A tryptophan, with its broad two-ring side chain, sits in a β-strand of the target, a DUF2442 domain-containing protein from a Chloroflexota bacterium. The binder is a 120-residue nanobody (VHH). All structures and binding effects here are computed predictions, not bench measurements.

Target: MPVSVNILFGKVWVTLDDQRVIGLPLDAFPWLEHATPEQQRNYQASPISIYWPDLEDGIDMEYFTGEWALDRD

Starting nanobody: QVQLQESGGGLVQPGGSLRLSCAASGLTSSIIFMSWYRQAPGKERELVATTVAANGETQYADSVKGRFTISRDNAKNTVSLQMNSLKPEDTAVYYCNLIVLRGRGNESYWGQGTQVTVSS

Predicted complex (target, then binder):
């Protein structure tokens, strides 16, 4: 579902294949906020998460959908 | 193939107004962000305003809040920047920027720039 990730204006934005653009506050992810712009651009997107290999951390897609506290499985 | 044409720059007195326009052609994919940047002599290029194409959310640099307004004409793939209460420190080359969805990822396109000069 995620097709693009952008970090702009203090947010991490994901663009989904259904055209939604969803931003989360970057300050919720200090490991990403304090990274260099080059490190921030080096990500791997999948249907379940966005992963940053240089940072050895990621954001679950449920954070963007608003259901990270509720597991549907 | 994507081309951005900026227009509307010029010489204006302090306190005056200008409206910049950026027309996009050759687009084959959806626009994610439409933005204006500016660069004054001897300074780094700075982000002035942006709009999120899908939802219309806008952001502005603190130095232009309340004076500048970004807007989009969806029918013409045009983004505009209304600049009011202009000051000499607004003097710069203004650049249109689009971030466009491209397969798995995105691509950034820039215009050639339009000069804005605020001087008495």
């Amino acid at each position: 579902m995620p097709v693009s990730v952008n970090i702009l204006f203090g947010k991490v934005w994901v663009t989904l294949d259904d055209q939604r653009v969803i931003g989360l506050p970057l300050d919720a992810f200090p490991w990403l906020e304090h990274a260099t712009p080059e490190q921030q651009r080096n990500y791997q997107a999948s249907p379940i998460s966005i992963y940053w290999p240089d940072l050895e951390d990621g954001i679950d897609m449920e954070y963007f959908t608003g259901e990270w506290a509720l597991d549907r499985d | 193939q994507v081309q951005l044409q900026e227009s509307g720059g010029g010489l204006v007195q302090p306190g005056g107004s200008l409206r910049l326009s950026c027309a996009a052609s050759g687009l084959t994919s959806s626009i994610i962000f439409m933005s204006w940047y500016r660069q004054a002599p001897g300074k780094e290029r700075e982000l002035v305003a942006t709009t999120v194409a899908a939802n219309g959310e806008t952001q502005y640099a603190d130095s232009v809040k309340g004076r500048f307004t970004i807007s989009r004409d969806n029918a013409k793939n045009t983004v505009s920047l209304q600049m009011n209460s202009l000051k000499p420190e607004d003097t710069a080359v203004y650049y249109c920027n689009l971030i466009v969805l491209r397969g798995r990822g995105n691509e950034s396109y820039w215009g050639q720039g339009t000069q804005v000069t605020v001087s008495s």

Numbering runs sequentially along each chain, with no antibody scheme. Substitutions are always in the binder. Each mutant is built on and compared with the parent sequence, meaning the best design up to that point.

## Mutant 1

Against the starting sequence, I32->Q and F33->M in CDR1 with L101->I in CDR3 likely lose on predicted binding. The substitutions add an amide, remove an aromatic ring and shift a branch point. Neither design docks convincingly, so there are no reliable contacts to explain the difference.

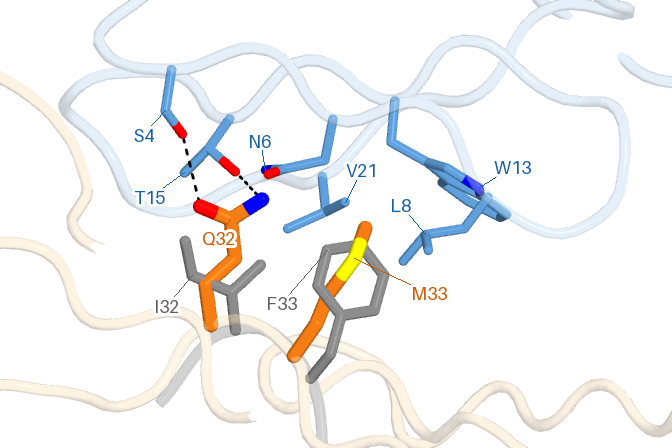
F33->M and I32->Q near target S4, N6, L8, W13, T15 and V21, with old side chains gray, new ones orange and the target blue. Each close-up shows one of several predicted models, with close polar atoms joined by dashes; the description keeps to bonds found in a majority of the models.

## Mutant 2

With N55->I and Q59->W in CDR2 and L101->N in CDR3, the mutant is predicted to bind more weakly than the parent sequence. CDR2 becomes greasier and CDR3 more polar, while placement on the target stays uncertain.

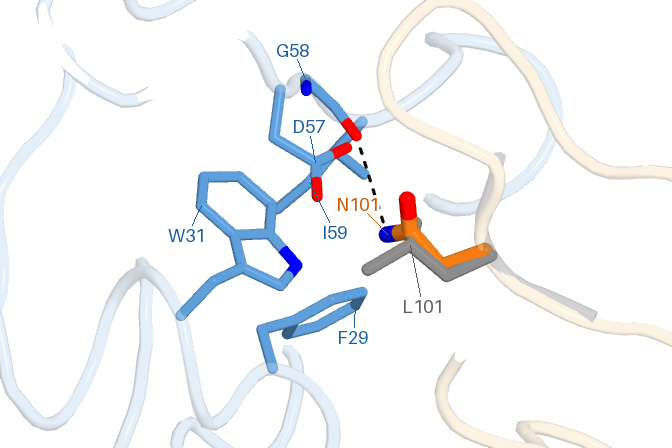
L101->N near target F29, W31, D57, G58 and I59, with the parent overlaid on the mutant's pose.

## Mutant 3

Swapping in F33->V, A54->Y and R104->F is expected to leave the nanobody a weaker binder. CDR1 gives up a ring while CDR2 and CDR3 each gain one, and no dependable pose emerges.

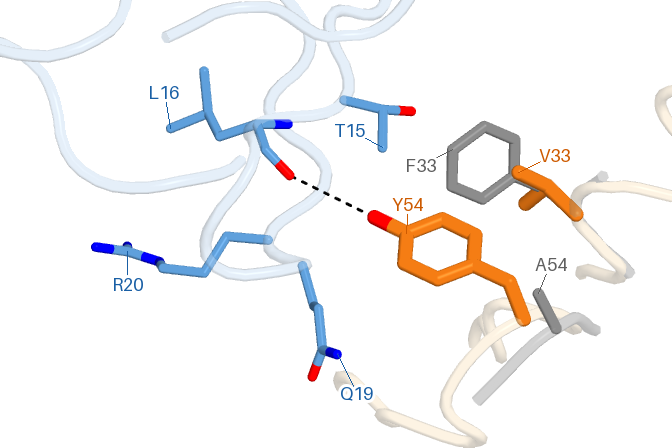
A54->Y and F33->V near target T15, L16, Q19 and R20, with the parent overlaid on the mutant's pose.

## Mutant 4

Against the parent sequence, F33->I, E57->P and N106->Q likely lose on computed binding. Proline removes a charge and restricts the CDR2 backbone, and glutamine lengthens a CDR3 amide. The binding mode remains unresolved.

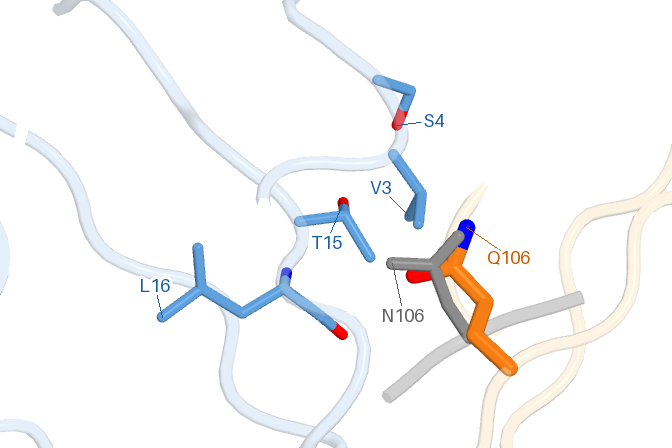
N106->Q near target V3, S4, T15 and L16, with the parent overlaid on the mutant's pose.

## Mutant 5

The T50->E, Q59->W mutant binds more weakly than the parent sequence in the model. It puts an acid and a bulky ring into CDR2, but neither can be assigned a target partner.

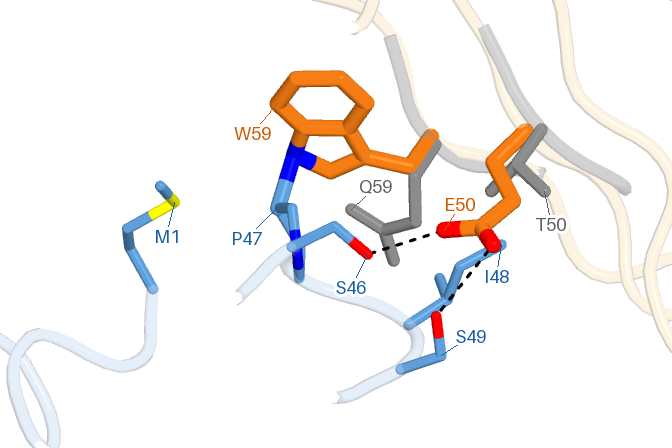
T50->E and Q59->W near target M1, S46, P47, I48 and S49, with the parent overlaid on the mutant's pose.

## Mutant 6

Introducing F33->M, L101->V and R104->L is predicted to weaken binding. CDR3 trades a positive charge for hydrocarbon and shortens another side chain, without settling the nanobody on a site.

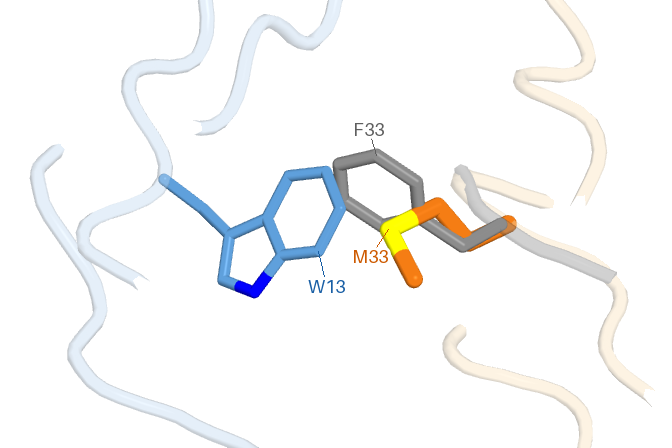
F33->M near target W13, with the parent overlaid on the mutant's pose.

## Mutant 7

Against the parent sequence, F33->L with I99->L in CDR3 is predicted to lose on binding. Both positions stay hydrophobic and change shape. The pose is too uncertain to show why that matters.

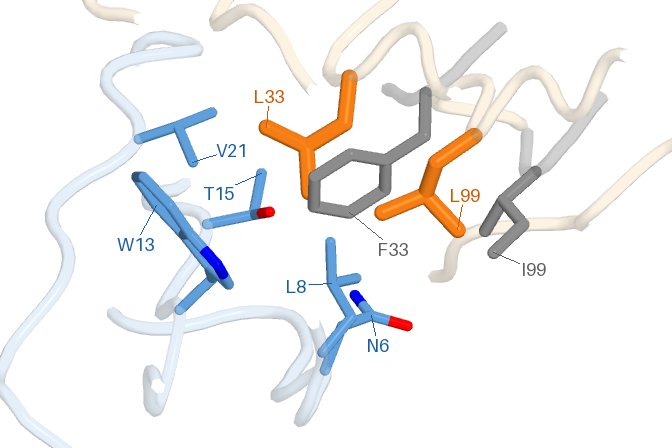
F33->L and I99->L near target N6, L8, W13, T15 and V21.

## Mutant 8

For F33->W, G105->S and N106->S, the prediction is weaker binding than the parent sequence. The CDR1 ring grows and CDR3 loses a flexible glycine, again with no trustworthy interface.

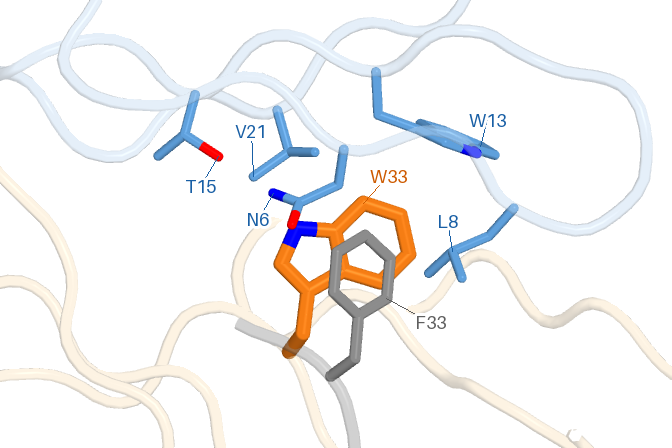
F33->W near target N6, L8, W13, T15 and V21.

## Mutant 9

Swapping in I99->S and G105->F should make a weaker binder, by the prediction. Hydrophobic bulk moves along CDR3 to a position that had no side chain, and docking stays ambiguous.

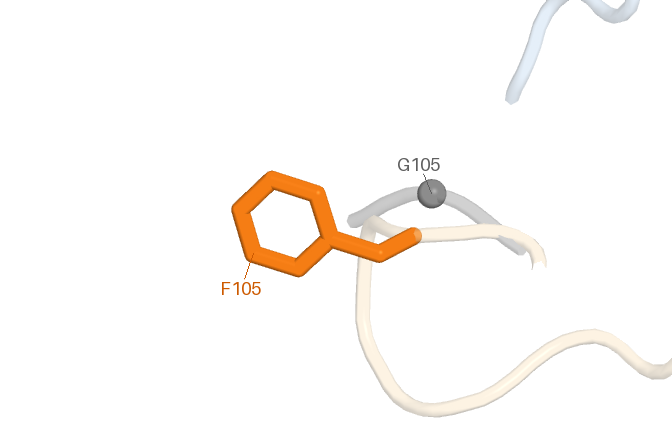
G105->F with the parent overlaid on the mutant's pose and no target residue near enough to draw.

## Mutant 10

Against the parent sequence, F33->L with I99->V likely loses on modelled binding. Both hydrophobic side chains shrink, and no credible pose appears. The starting sequence remains the parent.

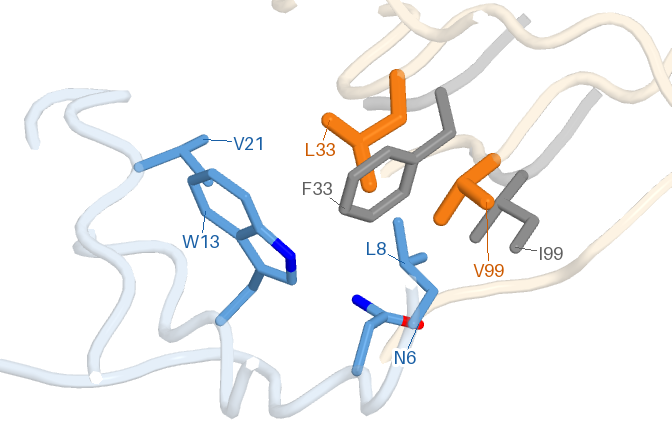
F33->L and I99->V near target N6, L8, W13 and V21.

## Mutant 11

With S30->P, A54->S and N106->D, one in each CDR, the mutant is predicted to bind more tightly than the parent sequence. A defined pose now appears on the target's strands. Binder P30 rests against target Q19, S54 grazes target Q19 and V21, and D106 hydrogen-bonds to target S4 and N6. The unchanged binder F33 lies against target N6, L8, W13 and V21.

A carboxylate is a good acceptor for serine and asparagine donors, and proline may steady CDR1, though the three effects cannot be separated. All three substitutions carry forward.

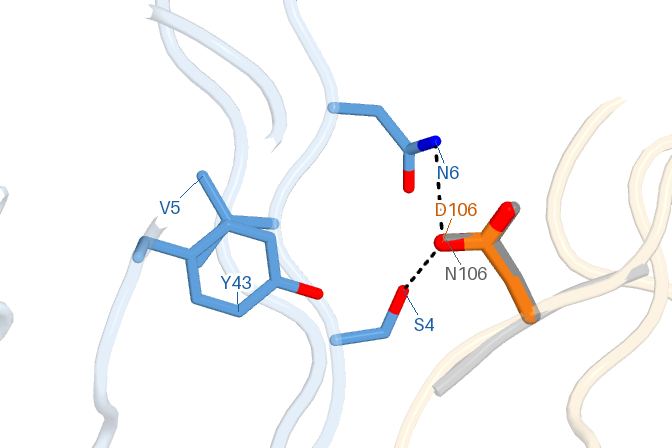
N106->D near target S4, V5, N6 and Y43.

## Mutant 12

Introducing F33->Y, N55->D and R104->H is expected to leave a much weaker binder. The defined pose is lost. In the parent sequence, N55 and R104 only brush target V21 and V3 respectively, whereas F33 sits in the largely nonpolar patch around target W13. An added hydroxyl may fit poorly there, although the two charge changes could also contribute.

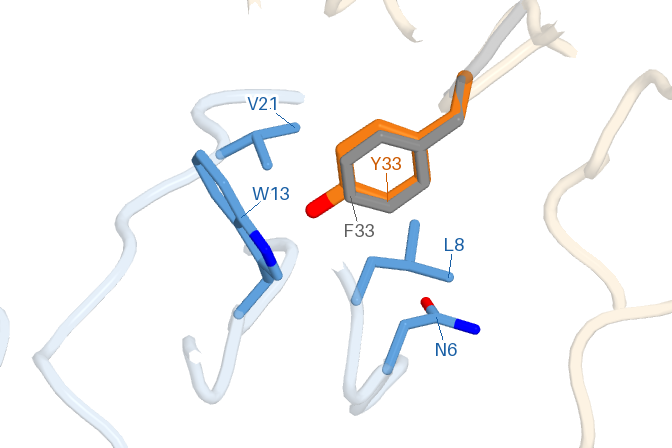
F33->Y near target N6, L8, W13 and V21, with the mutant overlaid on the parent's pose.

## Mutant 13

Against the parent sequence, T50->M and V52->I in CDR2 likely win on predicted binding. Binder T50 touches only target F9, while the longer, flexible M50 reaches L8 and W13 as well. I52 keeps valine's partners, target W13 and V21, with one more carbon.

Fuller hydrophobic packing plausibly outweighs two losses elsewhere: binder I32 leaves target V21, and binder E57 gives up its salt bridge to target K11. This mutant becomes the parent sequence.

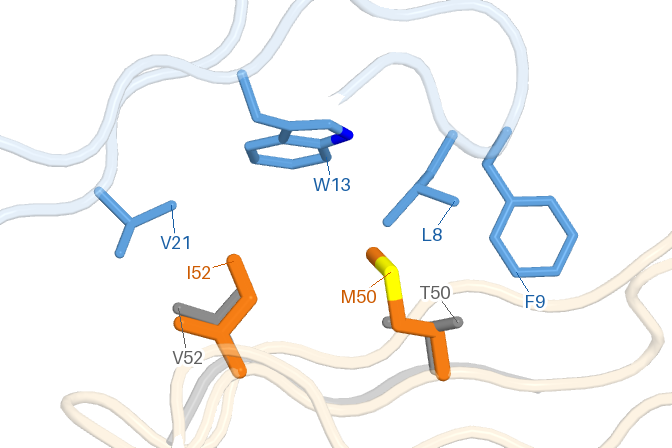
T50->M and V52->I near target L8, F9, W13 and V21.

## Mutant 14

The F33->M, Q59->F, I99->Y mutant is computed to bind far more weakly than the parent sequence. It has no reliable pose. In the parent, F33 covers the patch around target W13, Q59 meets target F9 and W13, and I99 lies against target N6. Methionine lacks F33's flat face, and the two new rings may crowd the interface, but no single cause is isolated.

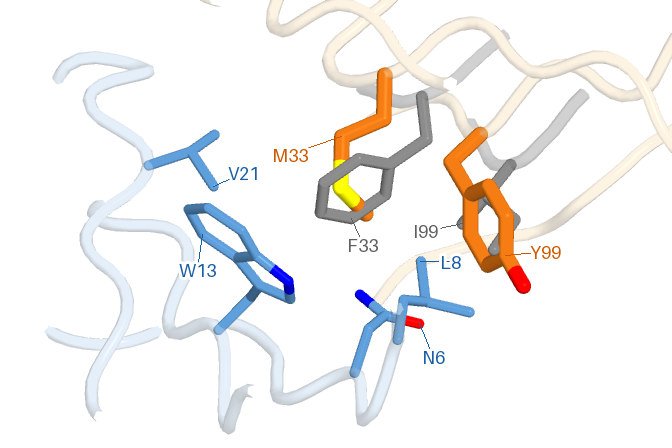
F33->M and I99->Y near target N6, L8, W13 and V21.

## Mutant 15

Swapping in Q59->H, G103->Q and R104->Y is predicted to make a stronger binder. H59 keeps glutamine's contacts with target F9 and W13, offering those aromatics a compact ring that is still polar. Binder positions 103 and 104 only skim target V3, before and after.

The unchanged binder L101 gains packing against target T15, so CDR3 may sit a little differently. Either effect could explain the gain, and all three substitutions are kept.

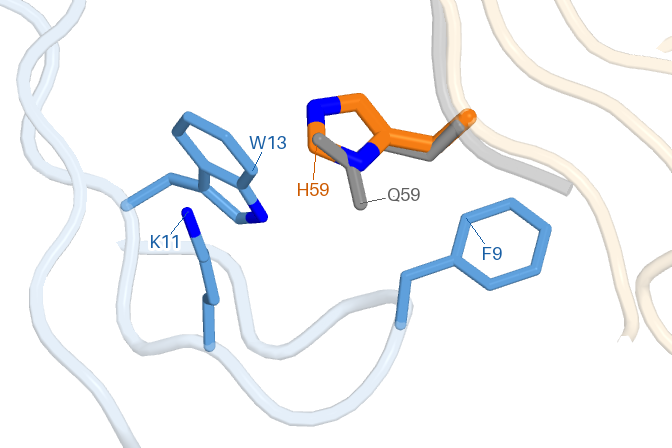
Q59->H near target F9, K11 and W13.

## Mutant 16

Against the parent sequence, L101->F and D106->Q likely lose on computed binding. Binder L101 contacts target V3 and T15, while F101 keeps T15 and trades V3 for Q19. Q106 retains the hydrogen bonds to target S4 and N6, so these do not require a charge.

The backbone hydrogen bond between binder G105 and target V3 disappears, suggesting that the larger side chains ease CDR3 off the strand. The parent sequence stays.

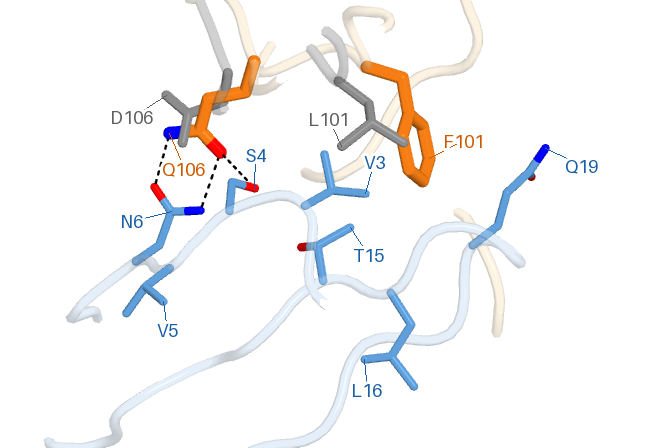
L101->F and D106->Q near target V3, S4, V5, N6, T15, L16 and Q19.

## Mutant 17

With P30->H, I32->N and I52->Y, predicted binding falls far below that of the parent sequence. The mutant no longer docks convincingly. Three nonpolar side chains are replaced together: P30 against target Q19, I32 against target T15, and I52 against target W13 and V21. Tyrosine may be too large for its slot, and the more polar CDR1 may pack less well.

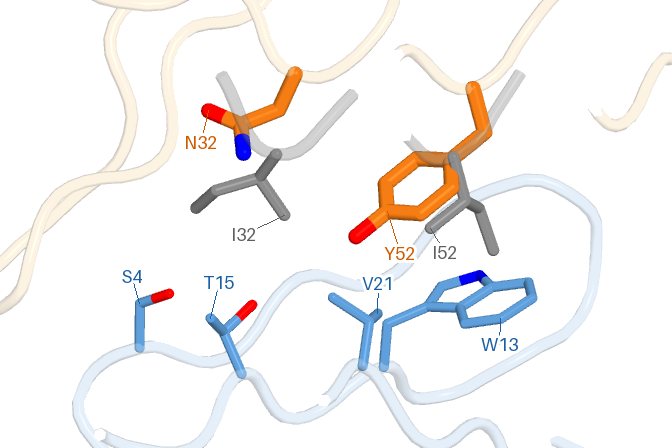
I52->Y and I32->N near target S4, W13, T15 and V21.

## Mutant 18

Introducing S54->G and D106->P is expected to leave a much weaker binder. G54 loses serine's light touch on target Q19 and V21. P106 still lies against target S4 and N6, but its ring cannot form aspartate's hydrogen bonds.

Binder P30 also leaves target Q19, and binder I32 and L101 both leave target T15. Losing a polar anchor may loosen the wider interface, though the glycine could share responsibility.

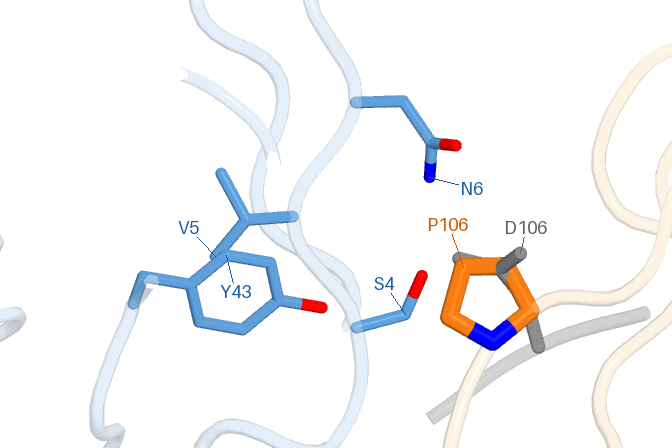
D106->P near target S4, V5, N6 and Y43.

## What the target favors

The best design is mutant 15, which carries S30->P, T50->M, V52->I, A54->S, Q59->H, G103->Q, R104->Y and N106->D. It is predicted to bind far better than the start, with moderate confidence in the interface.

Final nanobody: QVQLQESGGGLVQPGGSLRLSCAASGLTSPIIFMSWYRQAPGKERELVAMTIASNGETHYADSVKGRFTISRDNAKNTVSLQMNSLKPEDTAVYYCNLIVLRQYGDESYWGQGTQVTVSS

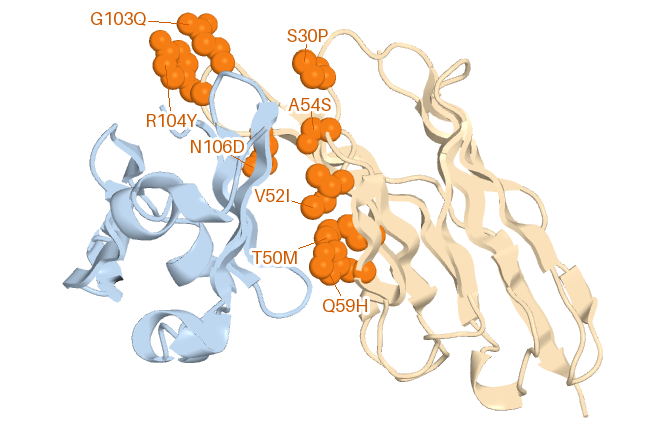
The final complex, with the target pale blue, the binder pale orange and side chains that differ from the start as orange spheres.

The predictions favor close nonpolar packing over target L8, F9, W13 and V21. The binder supplies phenylalanine at 33, methionine at 50, isoleucine at 52 and the framework leucine at 47, with histidine at 59 against target F9 and W13. Around this core, binder P30 meets target Q19, I32 meets T15, and L101 meets V3 and T15.

Along target V3, S4 and N6, the models favor hydrogen bonding, through the backbone of binder G105 and a short acceptor such as aspartate at 106. The salt bridge to target K11 appears dispensable.

The predictions argue against replacing binder F33, since every mutant that does so fares worse. They also disfavor bulky rings at 52, 99 and 101, a polar residue at 32, and proline at 106. Each of these comes with other substitutions, so the cautions apply most firmly to the combinations tried.